Exposed hydrophobic side chains lay close to acidic ones at this site, so a binder faced the problem of covering greasy surface without stranding carboxylates away from water. The target was an acyl carrier protein from Campylobacter, and the binder was an antibody Fv. All structures and binding effects here were computed, and however plausible, none was measured.

Target sequence: MEEIRAIFKQIGKDEIDEFYEDLVFGGFIDSLDIINLVNAIENKFEIEIDLEDITPENFYSFQTIRELICKSQKK

Starting Fv: VH: EVQLLESGGGLVQPGGSLRLSCAASGFTFSPYSMAWVRQAPGKGLEWVSLLSSGGDKTYYADSVKGRFTISRDNSKNTLFLQMNRLRVEDTAVYFCVRLRFEYFWIPELWGRGTLVTVSS VL: DIQMTQSPSTLSASVGDRVTMTCRASQTVFLAVAWYQQKPGKAPKLLIYQASNLQSGIPSRFSGSGSGTEFTLTISSLQPDDVATYYCQQNFSLYTFGLGTKVEIK

The predicted pose of the binder on its target:
Amino acid sequence: MEEIRAIFKQIGKDEIDEFYEDLVFGGFIDSLDIINLVNAIENKFEIEIDLEDITPENFYSFQTIRELICKSQKK
Amino acid sequence: EVQLLESGGGLVQPGGSLRLSCAASGFTFSPYSMAWVRQAPGKGLEWVSLLSSGGDKTYYADSVKGRFTISRDNSKNTLFLQMNRLRVEDTAVYFCVRLRFEYFWIPELWGRGTLVTVSS
Amino acid sequence: DIQMTQSPSTLSASVGDRVTMTCRASQTVFLAVAWYQQKPGKAPKLLIYQASNLQSGIPSRFSGSGSGTEFTLTISSLQPDDVATYYCQQNFSLYTFGLGTKVEIK
């Protein structure tokens, strides 16, 4: 969780923490923020996130983002 | 047969209220997120409201926020739309929509629609 | 506030023609586009989801492609039953529908 919080800080979304839900539909992050998050995540964890996995469901919360990272690492 | 059947539409004056119902049949209702989408006569489609399967997340288009309330009764397999302070621009066919289970953001099953006419 | 711009607004073609229509999003929606067919007096019907996945029960002459901001619906061989209005919709940030492409047979 601390690594994901640091990534949100890196993209200028310091106000978002592990207790936020519904990040996309709730309007807390937009598609530009998702591009920045994906880039930061891919660099940090040395992974490639598949285009079909870039969905509002997978970016719902810190927990779902963590699960996405784990899924992408197992490739 | 899997279907959604809307009711409660009709003619109402501006400022009035209507309550739409949508009866679901032929499938298990409670796990599905649901929506209302409307279409003004001769116009395109406009989303109105979304409701999660548990009823804990609701979403409204800016044009209806504060005036419309989406709700559900899973024991009766029914979705509702309470429409208050109706305006002429709310005139439309209102469709009940079942959202895709695995992709709950995507309208997949549509009802026949019920016409709401707001006219003085 | 993702706007979906469809073109053309009306498309006229002969039976058997390959027809294409496009949908452009005002910002990236990745793969989150669906396509619907609506005949007069009827509810819309889902054709394509996630840009290119064919919905169960839809004829294989329908296909979708694209990602990011530009998406295409193709009918490989136009049939009389395909006369309808076609809508694209993004579902990344809530929903926005395009204004539709009306397909006619000349």

Heavy-chain residues are marked H: and light-chain residues L:, while unprefixed residues belong to the target. Numbering is sequential along each chain and follows no antibody scheme. Each trial was made from, and compared with, the baseline, meaning the best design up to that point.

The first trial, L:N91S in CDR-L3, gave a large predicted loss. The asparagine had only grazed F25 and P56, yet the serine variant had no reliable pose. Such faint contacts did not explain the result, though the asparagine may have supported the loop's shape.

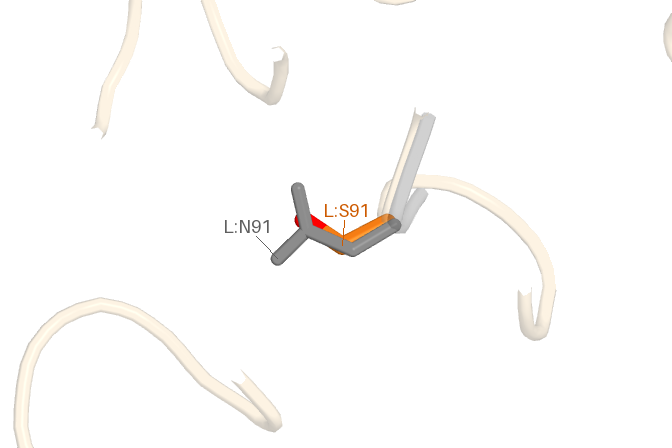
L:N91S on the earlier pose, with the old side chain gray, the new one orange and no target residue (blue in close-ups) near enough to draw. These views use one predicted model apiece and draw its polar contacts as dashes; the text counts only contacts that most of the models share.

With H:F104Y in CDR-H3, the Fv was predicted to bind better. The phenylalanine had rested against E57, and the tyrosine reached F25 and P56 as well. A ring with a polar tip plausibly suited this border between hydrophobic and acidic surface. The swap entered the baseline.

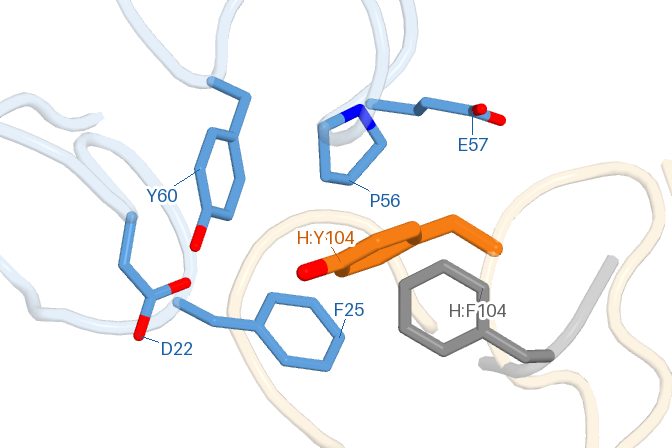
H:F104Y beside D22, F25, P56, E57 and Y60.

H:K57R in CDR-H2 left predicted binding about the same. The lysine had brushed Y60, whereas the arginine formed a salt bridge with D22. An exposed ion pair may only repay the cost of shedding water, and the baseline stayed as it was.

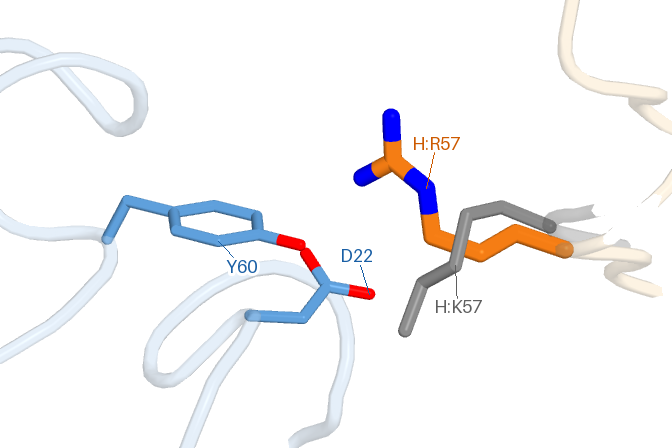
H:K57R near D22 and Y60.

Pairing L:F30G with L:L31Q in CDR-L1 made predicted binding much weaker. L:F30 had covered S31, I34, I35, L51 and I54, and L:L31 had leaned on L51 and E52. The variant could not be placed with confidence, probably because so much hydrophobic cover was gone, though the two swaps could not be separated.

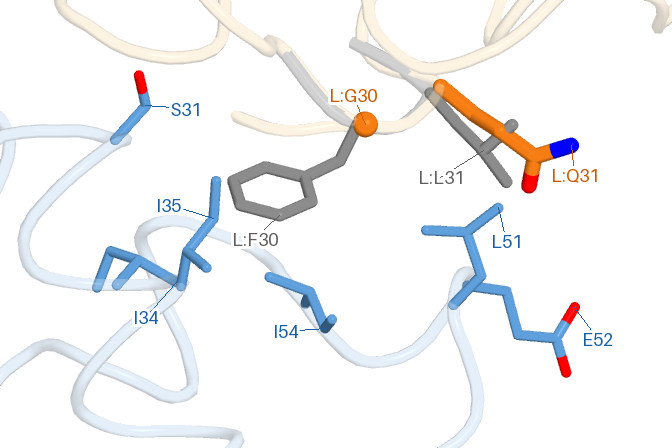
L:F30G and L:L31Q on the earlier pose, with S31, I34, I35, L51, E52 and I54.

H:K57R together with H:Y103K in CDR-H3 produced a predicted gain. This time the arginine traded the lysine's light touch on Y60 for a hydrogen bond to it and a salt bridge with E21. H:Y103 had lacked a steady contact, and H:K103 only skimmed E57, while H:Y104 shifted from F25, P56 and E57 to T55. Since the arginine alone had been neutral, the lysine or the combination probably helped, perhaps by adding positive charge near an acidic surface. Both swaps were kept.

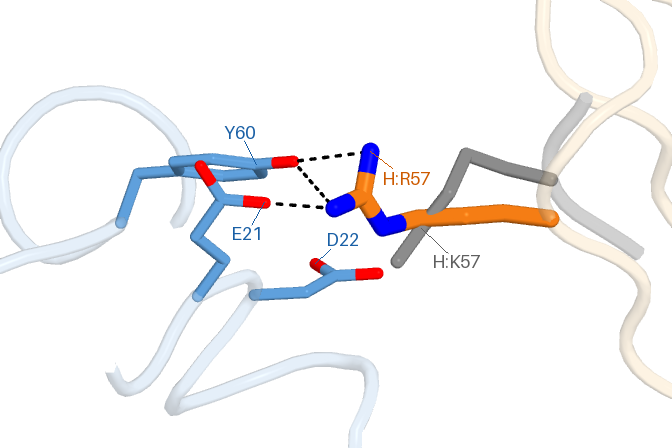
H:K57R with E21, D22 and Y60.

The CDR-L1 pair L:T28W and L:L31S was predicted to bind far worse. Tryptophan preserved the threonine's backbone hydrogen bond to S31 and its packing on I35. Serine, however, hardly reached L51, where leucine had covered L51 and E52, and L:F92 lost I54. Thinner hydrophobic cover was a likely cause, although the bulky tryptophan could also have contributed.

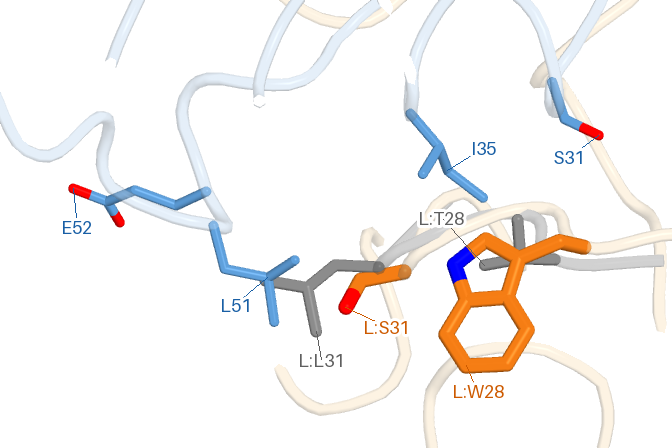
L:T28W and L:L31S near S31, I35, L51 and E52.

A large predicted loss followed H:E102H in CDR-H3 combined with L:N91F. Neither residue at H:102 held a steady contact, and L:F91 grazed F25 and P56 just as the asparagine had. The contacts offered no explanation, but this and the earlier serine result were consistent with a structural role for L:N91.

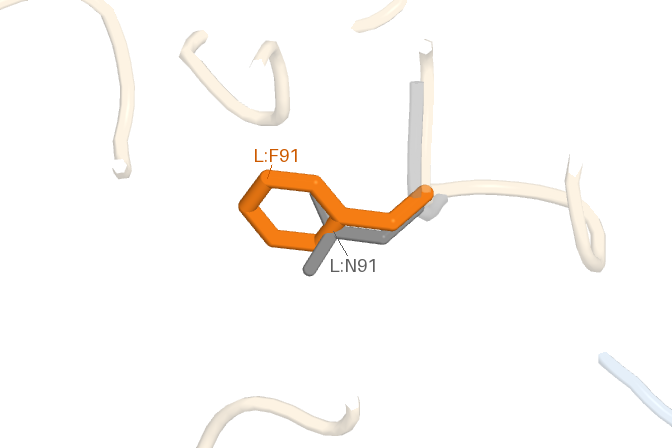
L:N91F, with no target residue close enough to draw.

For L:T28I with L:F92Y, predicted binding was much weaker, and no trustworthy pose emerged. L:T28 had bonded to S31 through its backbone and touched I35, while L:F92 in CDR-L3 had nestled among V24, S31, I34, I54, T55 and P56. That largely nonpolar patch may have had no room for a hydroxyl, but the isoleucine could not be ruled out.

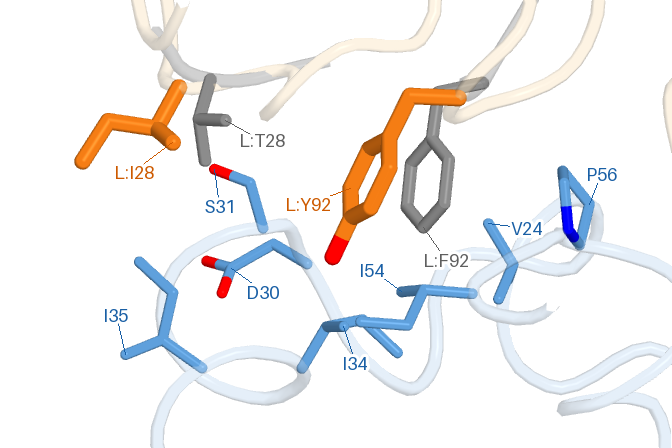
L:F92Y and L:T28I with V24, D30, S31, I34, I35, I54 and P56.

The design carrying L:V33L in CDR-L1 and L:Y95F in CDR-L3 was predicted to bind better. Neither new side chain touched the target steadily, and the tyrosine's contact with F25 disappeared. Elsewhere, H:F101 settled on E57, and H:Y104 regained P56 and hydrogen-bonded to the I54 backbone, while L:F92 gave up S31 and I54. The benefit therefore seemed indirect, perhaps from repacking that repositioned CDR-H3. Both swaps joined the baseline.

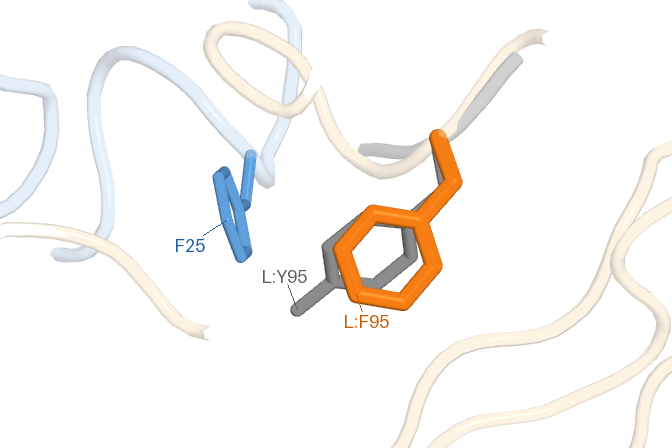
L:Y95F beside F25.

Combining H:Y59W in CDR-H2 with H:K103N brought a large predicted loss. Tryptophan retained the tyrosine's hydrogen bond to D22 and its packing on D22 and F25. In this baseline H:K103 lay against E52 and formed a salt bridge with D53, despite the like charge of K71 nearby, whereas asparagine only brushed E52 and T55. Losing the charge plausibly hurt, though a cost from the larger ring remained possible.

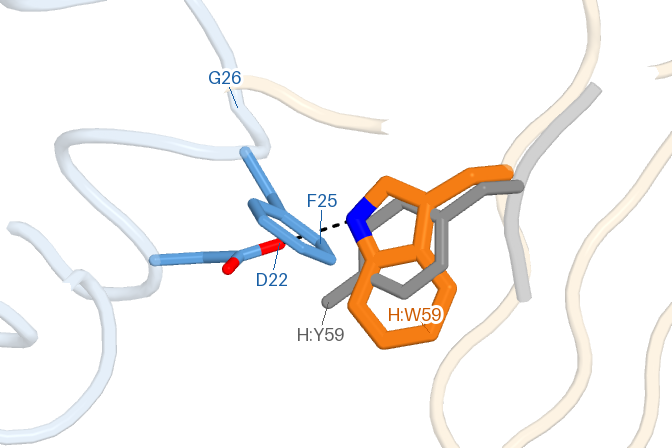
H:Y59W with D22, F25 and G26.

L:L94N in CDR-L3 was predicted to bind worse. Leucine had packed against F25, which asparagine scarcely reached, suggesting that this exposed ring preferred a nonpolar partner. L:F95 picked up F25 and L:F92 picked up S31, but the hydrogen bonds from H:Y104 to the I54 backbone and from L:Q27 to the S31 backbone were lost.

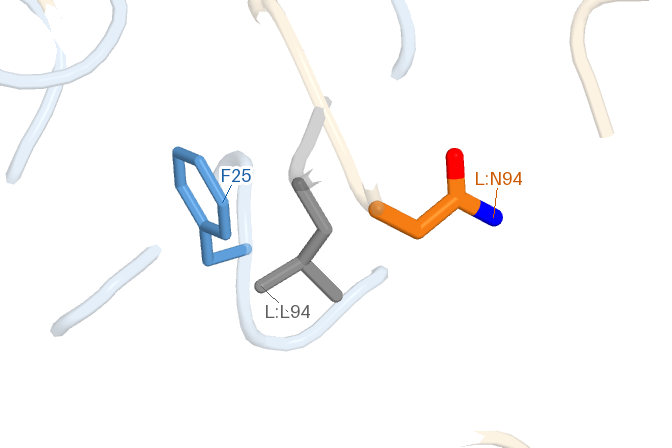
L:L94N next to F25.

Predicted binding fell sharply with L:Q50R in CDR-L2 plus L:F92V, and the pose became uncertain. The glutamine had only skimmed E52, whereas the phenylalanine had covered V24, I34, T55 and P56. Valine was probably too short to span that patch, although its effect was not isolated.

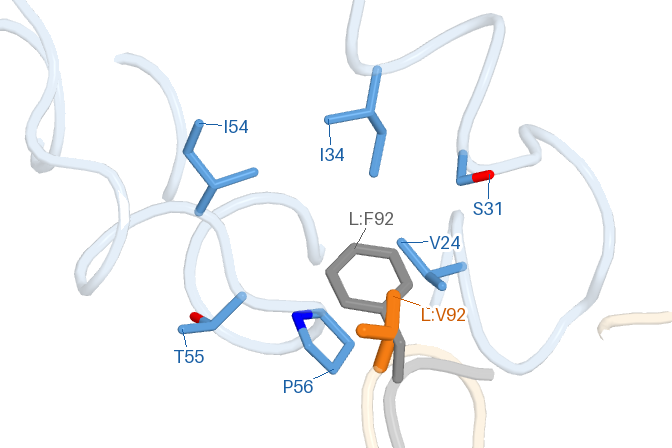
L:F92V on the earlier pose, with V24, S31, I34, I54, T55 and P56.

The double swap H:K103G and H:Y104F also gave a large predicted loss. Glycine made a backbone-to-backbone hydrogen bond with E57 but gave up the D53 salt bridge and the packing on E52. Phenylalanine stayed on T55 and P56 without the bond to the I54 backbone, and L:Q27 lost its bond to the S31 backbone. L:F92 regained S31 and I54, which apparently could not replace the missing polar contacts.

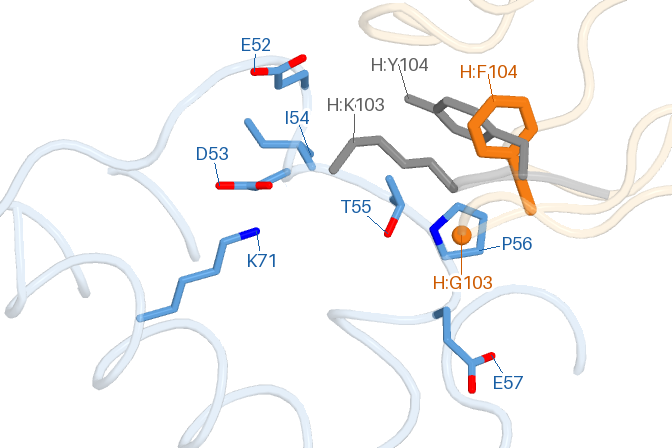
H:K103G and H:Y104F with E52, D53, I54, T55, P56, E57 and K71.

Adding hydroxyls through H:F101Y in CDR-H3 and L:F30Y made predicted binding weaker. Either ring at H:101 rested on E57. L:Y30 gained hydrogen bonds to the backbones of S31 and I35 and kept most of the phenylalanine's packing, though not that on I35. The new bonds may not have repaid the burial of a polar group, but either swap could have been responsible.

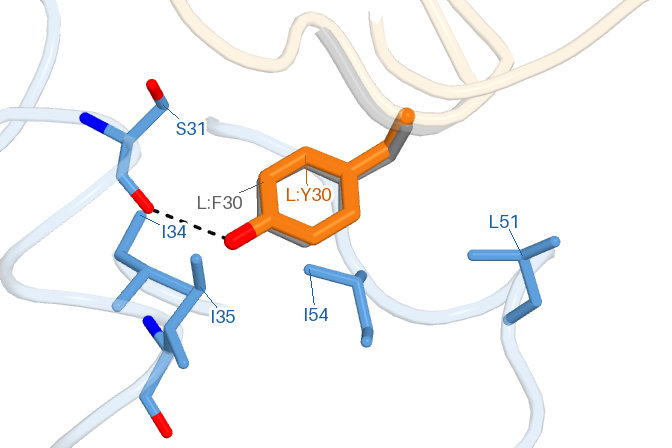
L:F30Y with S31, I34, I35, L51 and I54.

With H:Y104H and L:F92V, the Fv was predicted to bind far worse and had no dependable pose. The tyrosine had bonded to the I54 backbone and shared T55 and P56 with L:F92, which also covered V24 and I34. Shrinking both probably left this surface poorly filled. Valine at L:92 had now appeared in two large predicted losses, though never alone.

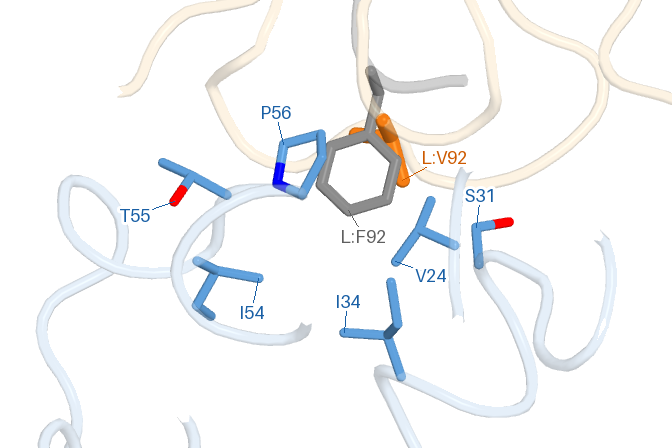
L:F92V with V24, S31, I34, I54, T55 and P56.

H:R57H with L:Q27L in CDR-L1 led to much weaker predicted binding. Arginine had formed salt bridges with D22 and E57 and lain against Y60, while the shorter, mostly neutral histidine only hydrogen-bonded to Y60. Leucine exchanged the glutamine's hydrogen bonds to S31 for packing on target residue L32. L:F92 regained S31 and I54, but H:F101 left E57, and the H:K103 salt bridge and H:Y104 hydrogen bond vanished. The pair seemed to have loosened polar contacts across the interface.

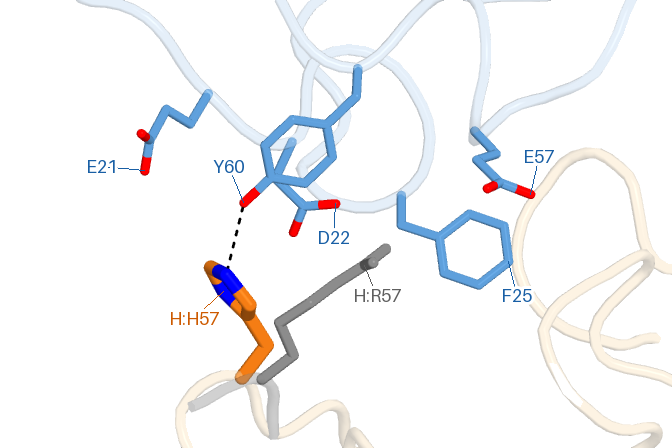
H:R57H with E21, D22, F25, E57 and Y60.

The best design overall carried H:K57R, H:Y103K, H:F104Y, L:V33L and L:Y95F. It was predicted to bind far better than the starting Fv, with a confidently modelled interface.

Final Fv: VH: EVQLLESGGGLVQPGGSLRLSCAASGFTFSPYSMAWVRQAPGKGLEWVSLLSSGGDRTYYADSVKGRFTISRDNSKNTLFLQMNRLRVEDTAVYFCVRLRFEKYWIPELWGRGTLVTVSS VL: DIQMTQSPSTLSASVGDRVTMTCRASQTVFLALAWYQQKPGKAPKLLIYQASNLQSGIPSRFSGSGSGTEFTLTISSLQPDDVATYYCQQNFSLFTFGLGTKVEIK

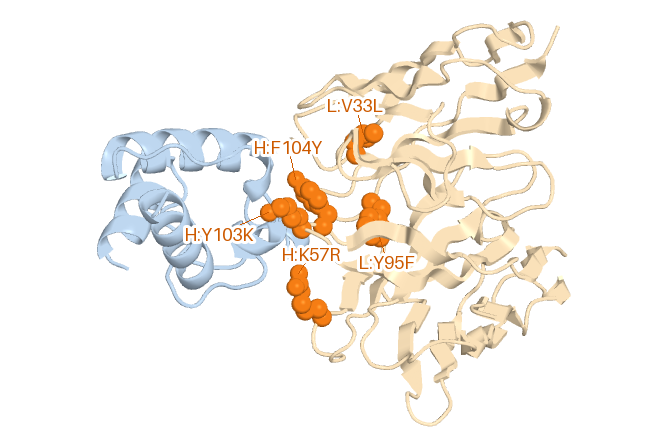
The final complex, with the target pale blue, the binder pale orange and side chains that differ from the start as orange spheres.

Overall, the predictions favored hydrophobic cover from the light chain and positive charge from the heavy chain. Phenylalanine suited L:30, over I34, I35, L51 and I54, and L:92, over V24, I34, T55 and P56. Leucine suited L:31 against L51 and L:94 against F25, a ring also covered by H:Y59 and H:W105. Around that core, the favored design placed arginine at H:57 toward D22 and E57, lysine at H:103 toward D53, and tyrosine at H:104 to cover T55 and P56 and bond to the I54 backbone. L:Q27 and L:T28 supplied hydrogen bonds to S31.

The predictions disfavored shrinking the light chain's hydrophobic contacts or making them polar, even by a hydroxyl, as well as removing either positive charge or replacing L:N91. Most of these preferences rested on paired swaps, so they were less certain than the single-swap results favoring H:Y104, L:N91 and L:L94.